# Reshaping a minibinder for a copper amine oxidase-like protein

The binder covers a patch of strands and adjoining loops on a copper amine oxidase-like protein from Paenibacillus taihuensis. Exposed hydrophobic side chains share this surface with acidic and basic ones.

The target sequence, possibly one domain of the protein: MRCRFQEVAAAGPNDITYVNKDNRVMVPLTEGLMNKFGIEYVLSDDAVTVKSKGLEYTYRVGFDSVVCDEKLRFMDTVLEQHDGITYIPAQQVAEIIGATVSWDNEIKKLSVRLNG

The starting design, a helical minibinder of 76 residues: MSEAVRRLLAIPEGGRLPSSEELDDFYDTHGARRVEEFIRYVEREAPRFPSREYRRRAETAAFYLYVKLSRRRRRQ

Predicted structure:
């Protein structure tokens, strides 16, 4: 079984992808990147709603809580916002689309592999 | 309201946050109007709460209930 493989490379804060203070990889919640993952999202006030595969996830900037279809869950870091751009943990994207993520810190490369 | 809020947020020490089921019961018991009052109370008073853990519990509860209210509004 072959898995589709997607890679995103970034360097530093304010770039597409970075490592935050909790040592978690953060990706920008932007239309271009989210479209590649098949993710719809809406920003409202300080809340973020993400839809994929019939599920709806709601987040709040600065908090580790997630509401997924009437279930309360927690991340191991928080949503961040820098220069008007919201960043979501790559592990959350992986869970939303059913993928595995890996980060090579030496070359600043994020690899995303859909679980088949 | 103060008593219901205190009971909800006094879930046993040890870092246990409210479960989805406990928050759904709170909503069903008190109704949307009381839940809106709770959400506004937490937004106003959170900076003055006595501990980080109590504040985290309160803000988590308010956020879940806010989302629940928002989703029910869309269904009607």
């Amino acid at each position: 079984m072959r898995c589709r493989f997607q890679e995103v490379a970034a360097a530093g804060p304010n770039d597409i992808t970075y490592v935050n203070k909790d040592n978690r990889v953060m990706v920008p919640l932007t239309e271009g990147l989210m479209n590649k993952f098949g993710i719809e999202y809406v920003l409202s006030d300080d809340a973020v709603t993400v839809k994929s595969k019939g599920l709806e996830y709601t987040y709040r900037v600065g908090f580790d809580s997630v509401v997924c279809d009437e279930k309360l869950r927690f991340m191991d870091t928080v949503l961040e916002q820098h220069d008007g751009i919201t960043y979501i943990p790559a592990q959350q994207v992986a869970e939303i689309i059913g993928a595995t993520v890996s980060w090579d810190n030496e070359i600043k490369k994020l690899s995303v592999r859909l679980n088949g | 309201m103060s008593e219901a809020v205190r009971r909800l947020l006094a879930i046993p020490e040890g870092g246990r946050l409210p479960s989805s089921e406990e928050l759904d019961d709170f909503y069903d018991t008190h109704g949307a109007r009381r839940v809106e009052e709770f959400i506004r109370y937490v937004e106003r008073e959170a900076p003055r709460f006595p501990s980080r853990e109590y504040r985290r519990r309160a803000e988590t509860a308010a956020f879940y209930l806010y989302v629940k209210l928002s989703r029910r509004r869309r269904r009607q």

All structures and outcomes here are computed predictions, not laboratory measurements.

The binder's fourth helix makes most of the starting contacts. Its T60, F63, Y64 and V67 cover a surface that includes target T58, V67, L72 and F74, while its arginines form salt bridges with target E56, D64 and E70. Each trial mutates the best binder so far, called the incumbent, and is compared with it.

## Trial 1: E43→S and R74→K

Problem: Do E43→S and R74→K make binding tighter, looser or the same?

Solution: Much looser, by prediction, and no reliable bound pose emerges. Binder R74 forms a salt bridge with target E56 near target K51, while binder E43, in helix 3, has no steady target contact. Lysine keeps the charge but has less reach, and serine may weaken the helix, so either could be responsible. The incumbent stays.

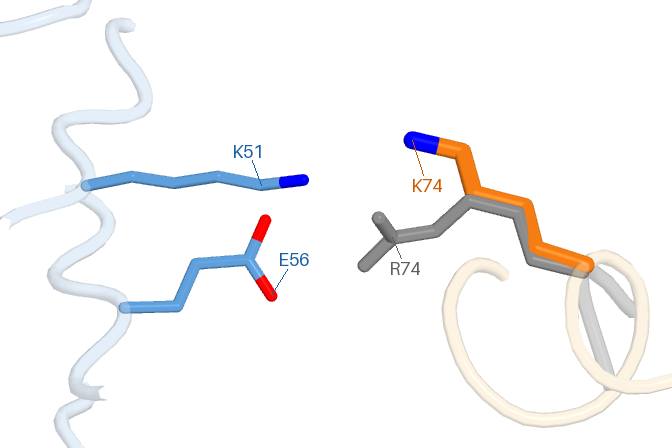
R74→K near target K51 and E56, with the old side chain gray, the new one orange and target residues blue. Dashes in these pictures mark polar contacts in a single prediction; the description keeps to bonds found in a majority of the models.

## Trial 2: R56→N, Y64→A, R71→K and R75→E

Problem: Is the version with these four mutations a better binder than the incumbent?

Solution: No, it is predicted to be far poorer, and it is discarded. In the incumbent, R56, R71 and R75 pair with target D64, E56 and E70 respectively, and Y64 rests on target V67, E70 and L72. The variant cannot be placed with confidence. Removing a ring and setting an acid beside an acid both plausibly hurt, but neither is tested alone.

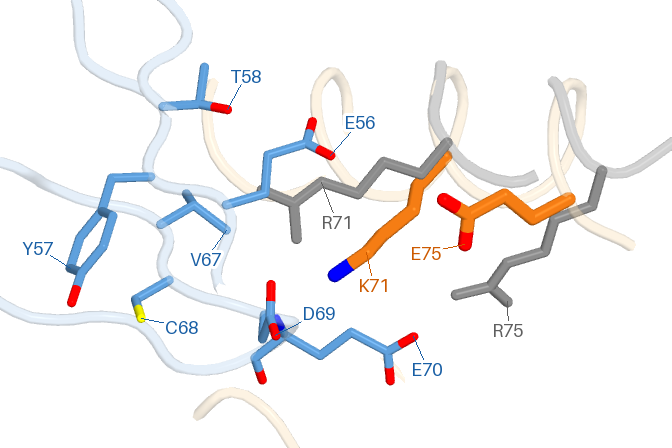
R71→K and R75→E laid onto the earlier pose, near target E56, T58 and E70.

## Trial 3: F63→Y and Y64→W

Problem: What is the net effect of F63→Y and Y64→W on binding?

Solution: A large predicted loss, so neither is kept. Binder F63 lies against target T58, Y59, R60 and V67, and binder Y64 hydrogen-bonds to the backbone of target E70. Both replacements are bulkier and may crowd a close fit, though there is no trustworthy pose to confirm it.

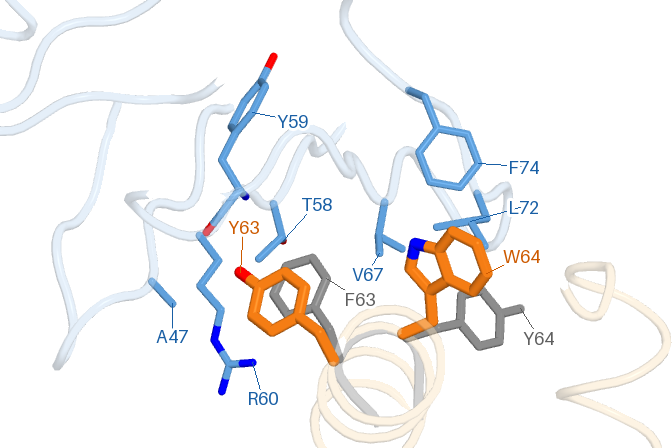
F63→Y and Y64→W laid onto the earlier pose, near target T58, R60, V67 and L72.

## Trial 4: R56→Y

Problem: With R56→Y, is binding tightened or loosened?

Solution: Tightened, going by the prediction. This helix 4 position trades its salt bridge with target D64 for a hydrogen bond to the same residue, and binder S20 and Y64 gain packing against target K71. Tyrosine may suit the spot because it gives the acid a polar partner while bringing a ring toward the target's nearby aromatic side chains. The variant becomes the incumbent.

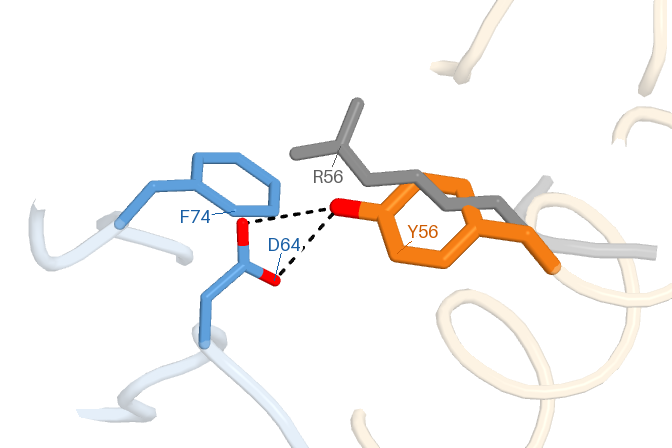
R56→Y beside target D64 and F74.

## Trial 5: Y64→F

Problem: Does the Y64→F variant outperform the incumbent?

Solution: No, it is predicted to underperform badly, with no dependable pose. Binder Y64 packs against target V67, E70, K71 and L72 and hydrogen-bonds to the backbone of target E70. Phenylalanine lacks only the hydroxyl, which suggests that this bond matters in the present sequence. Tyrosine stays.

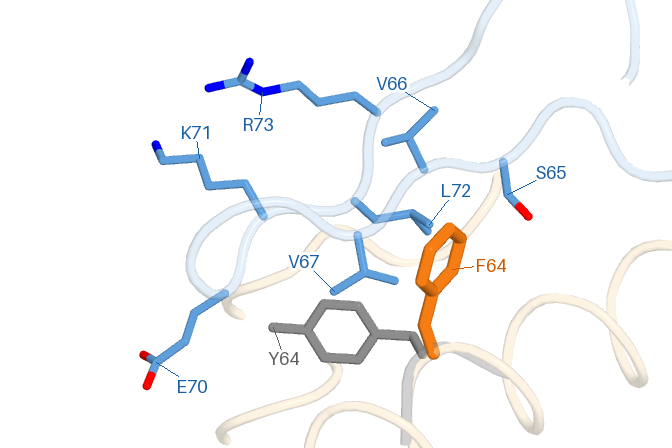
Y64→F laid onto the earlier pose, among target V67, E70, K71 and L72.

## Trial 6: S20→A and R71→L

Problem: Would S20→A and R71→L be a step backward?

Solution: Yes, predicted binding worsens. Binder S20, in helix 2, hydrogen-bonds to the backbone of target L72, which alanine only grazes. Binder R71 pairs with target E56 and hydrogen-bonds to target T58 and nearby backbone, whereas leucine just brushes target E56 and E70. Binder T60 also loses its packing on target L72. A new salt bridge from binder R72 to target E70 apparently falls short of compensating, and the pair is dropped.

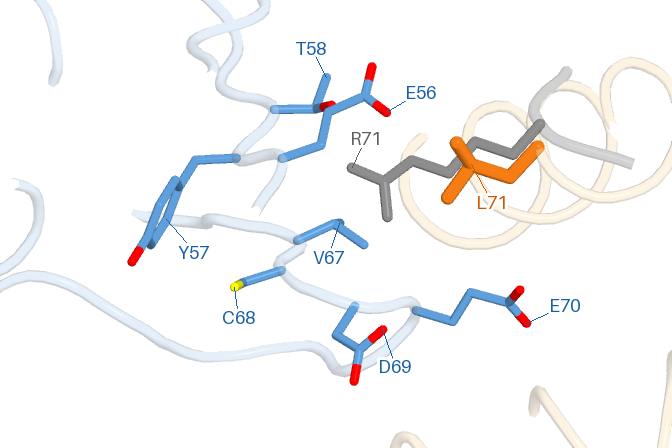
R71→L near target E56, T58, V67 and E70.

## Trial 7: S20→T, L23→E, D24→E and F63→Y

Problem: What is the verdict on these four mutations: tighter, looser or the same?

Solution: Far looser in the model, which finds no convincing complex. Binder D24 already sits near the like-charged target E70, and binder L23 lightly touches target L72. Glutamates at both may add repulsion and put charge against a hydrophobic side chain, though the changes at binder S20 and F63 could also contribute. The incumbent holds.

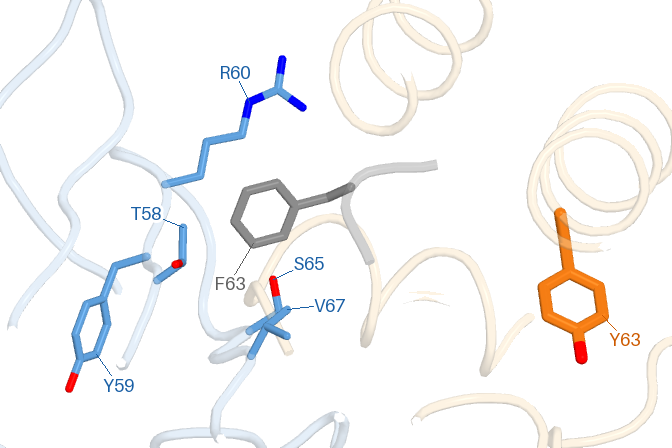
F63→Y laid onto the earlier pose, near target T58, Y59, R60 and V67.

## Trial 8: Y56→E and E59→D

Problem: Do Y56→E and E59→D make a better binder?

Solution: No, a poorer one is predicted, and both are set aside. Binder position 56 loses its hydrogen bond to target D64, an acid that glutamate would tend to repel. Binder position 59 swaps packing on target F63 for a salt bridge with target R60, and binder S20 stops packing on target K71. The new charge pair seems not to cover the losses.

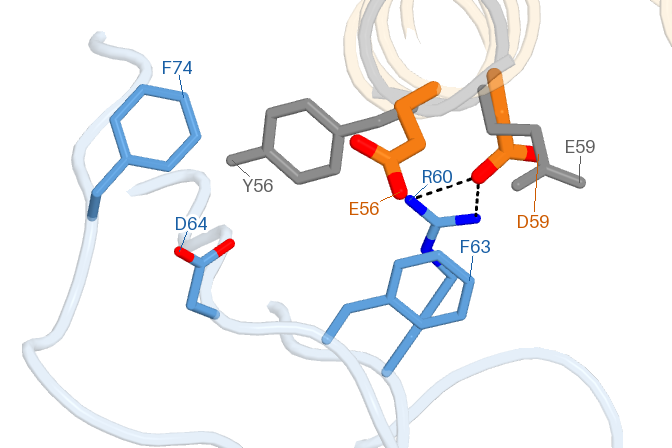
Y56→E and E59→D near target R60, F63, D64 and F74.

## Trial 9: V67→N

Problem: What net change in binding follows from V67→N?

Solution: A large computed loss, leaving the pose uncertain. Binder V67 nestles against target T58 and V67. Asparagine is similar in size but polar and less suited to a helix, and burying its amide without partners is probably costly. Valine is retained.

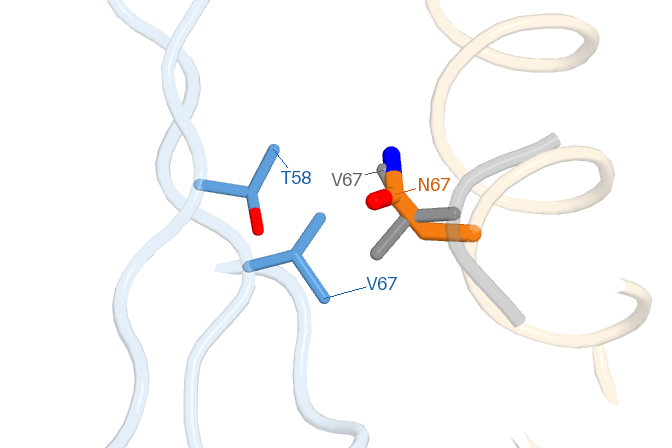
V67→N facing target T58 and V67.

## Trial 10: T29→R

Problem: Does T29→R tighten or loosen binding?

Solution: Seemingly neither, as predicted binding is about the same. This helix 2 position has no steady target contact with either side chain. Binder Y64 loses its packing on target K71 at no evident cost. The incumbent keeps its threonine.

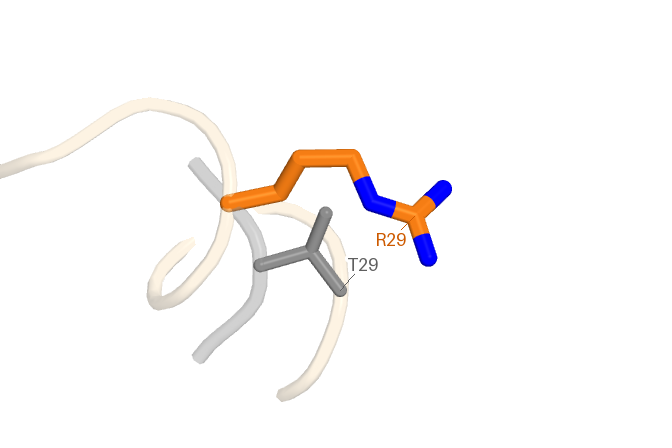
T29→R, with no target residue close enough to draw.

## Trial 11: S20→A, F63→K, Y64→N and R71→Y

Problem: Does this four-mutation variant outperform the incumbent?

Solution: No, its predicted binding falls far short, and it is rejected. The rings of binder F63 and Y64, which both cover target V67, give way to polar side chains, while the binder's S20 hydroxyl and R71 charge disappear. Stripping the hydrophobic centre is a likely cause, but with several mutations and no reliable pose the blame cannot be divided.

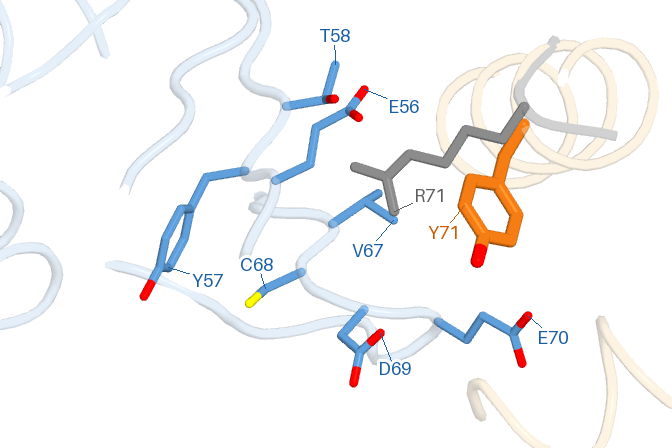
R71→Y laid onto the earlier pose, near target E56, T58 and E70.

## Trial 12: R74→V

Problem: Would R74→V set this binder back?

Solution: Yes, modelled binding worsens. The salt bridge with target E56 goes, and valine finds no steady contact. Binder R71 also loses its packing and backbone hydrogen bond with target E56, so R74 may help hold this end of the helix in place. That seems to outweigh its closeness to the positive target K51, and arginine stays.

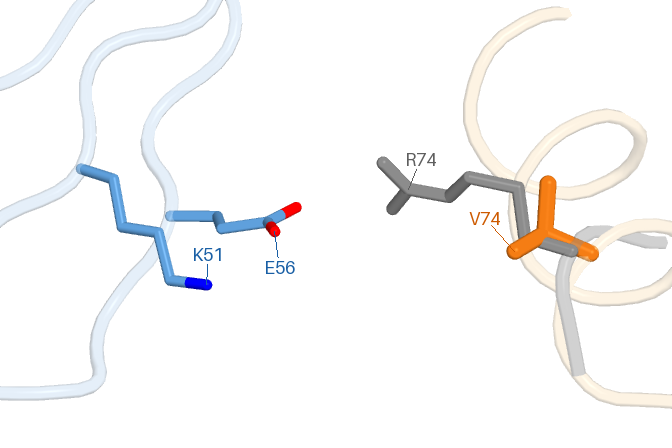
R74→V near target K51 and E56.

## Trial 13: L23→M, D24→E, Y56→W and F63→M

Problem: Is binding tighter, looser or unchanged with these four mutations?

Solution: Much looser, the prediction says, with no credible pose. Methionine replaces the flat ring of binder F63 against target T58, Y59, R60 and V67, tryptophan lacks the hydroxyl that binder Y56 offers target D64, and binder position 24 remains acidic. Any of these could matter, and no mutation is carried forward.

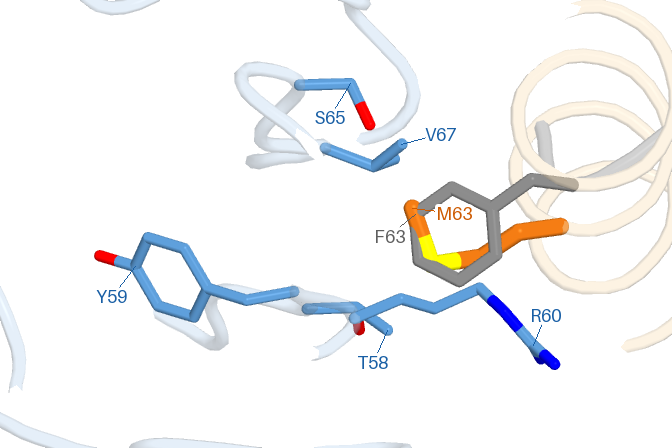
F63→M near target T58, Y59, R60 and V67.

## Trial 14: F63→Y and Y64→F

Problem: Is the F63→Y and Y64→F version the better binder?

Solution: No, it is expected to bind far worse, and its placement is unresolved. The swap removes the hydroxyl that bonds to the backbone of target E70 and adds one to the ring beside target T58 and R60. Y64→F alone is already very damaging in this incumbent, so little is learned about F63→Y. The incumbent is unchanged.

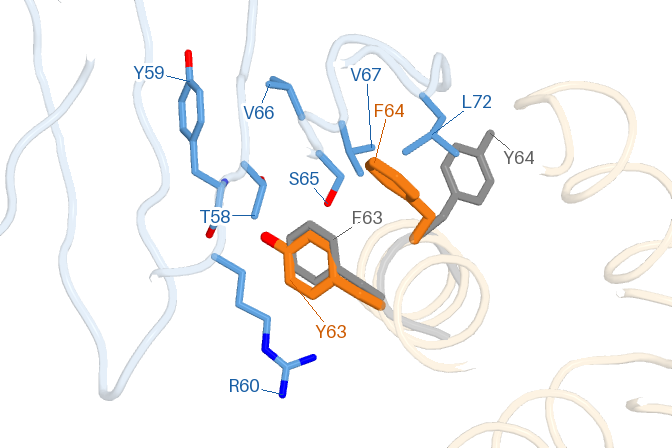
F63→Y and Y64→F laid onto the earlier pose, near target T58, R60, V67 and L72.

## Trial 15: D24→N and R57→L

Problem: What is the net effect of D24→N and R57→L?

Solution: A large predicted gain in binding. Binder D24 holds a negative charge near target E70, whereas neutral asparagine touches that residue lightly, plausibly relieving repulsion. Binder position 57 has no steady target contact before or after, so contacts do not explain any part it plays. Elsewhere, binder L17 gains packing on target L72, and binder F63 on target A47. Neither mutation can be credited alone, and both enter the new incumbent.

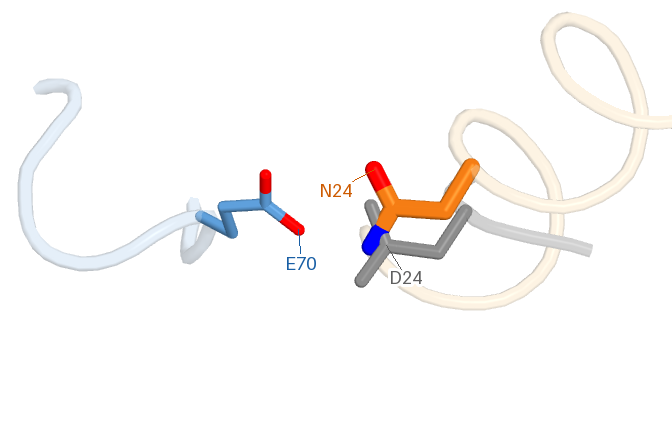
D24→N beside target E70.

## Trial 16: R33→E, Y64→F, R71→I and R75→N

Problem: With these four mutations, is binding tightened or loosened?

Solution: Tightened, according to the model, and all four are kept. Binder F64 still packs against target V67, E70, K71 and L72, without the backbone hydrogen bond. Binder I71 gives up the arginine's network around target E56 and T58, N75 loses a glancing contact with target E70, and E33, in helix 3, has no steady contact, like the arginine before it. Meanwhile, binder Y66 gains packing and a hydrogen bond with target D46.

That new contact may offset the losses, though it explains the gain only partly. Y64→F, so costly in trial 5, is tolerated here, perhaps because the binder residues around target E70 have changed.

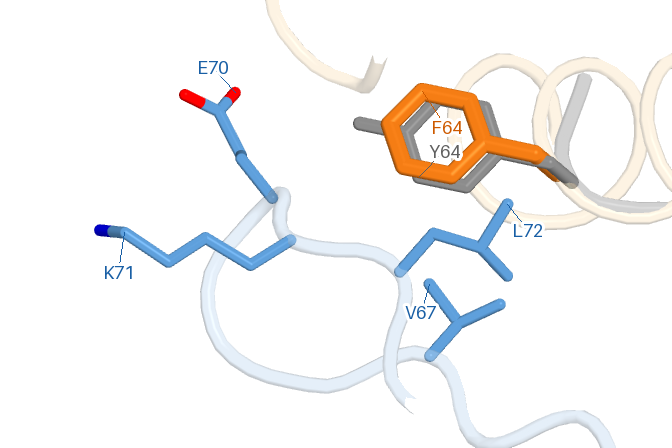
Y64→F among target V67, E70, K71 and L72.

## The resulting design

The best design overall comes from trial 16 and is predicted to bind far better than the start. It carries D24→N, R33→E, R56→Y, R57→L, Y64→F, R71→I and R75→N.

Its sequence: MSEAVRRLLAIPEGGRLPSSEELNDFYDTHGAERVEEFIRYVEREAPRFPSREYRYLAETAAFFLYVKLSIRRRNQ

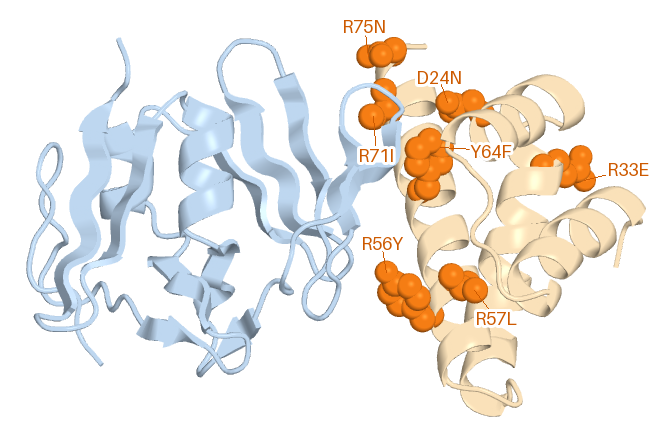
The whole final complex, with the target pale blue, the binder pale orange and side chains that differ from the start as orange spheres.

## What this target wants from a binder

The predictions favor a hydrophobic centre over the target's strands: phenylalanine at binder position 63, an aromatic ring at 64 and valine at 67, with binder L17 and T60 covering target L72 and F74. Whether position 64 needs a hydroxyl appears to depend on the rest of the sequence.

Around that centre, they favor polar partners for the target's acids. Binder Y56 hydrogen-bonds to target D64, Y66 to target D46, and R74 pairs with target E56. Binder K68 and R72 pair with target E70, while binder N24 and S20 bond to the backbone of target E70 and L72 respectively.

The predictions argue against asparagine at binder position 67 and against giving up binder R74. Acids at binder positions 24 and 56 and replacements for binder F63 also look best avoided, although that evidence comes only from combined mutations.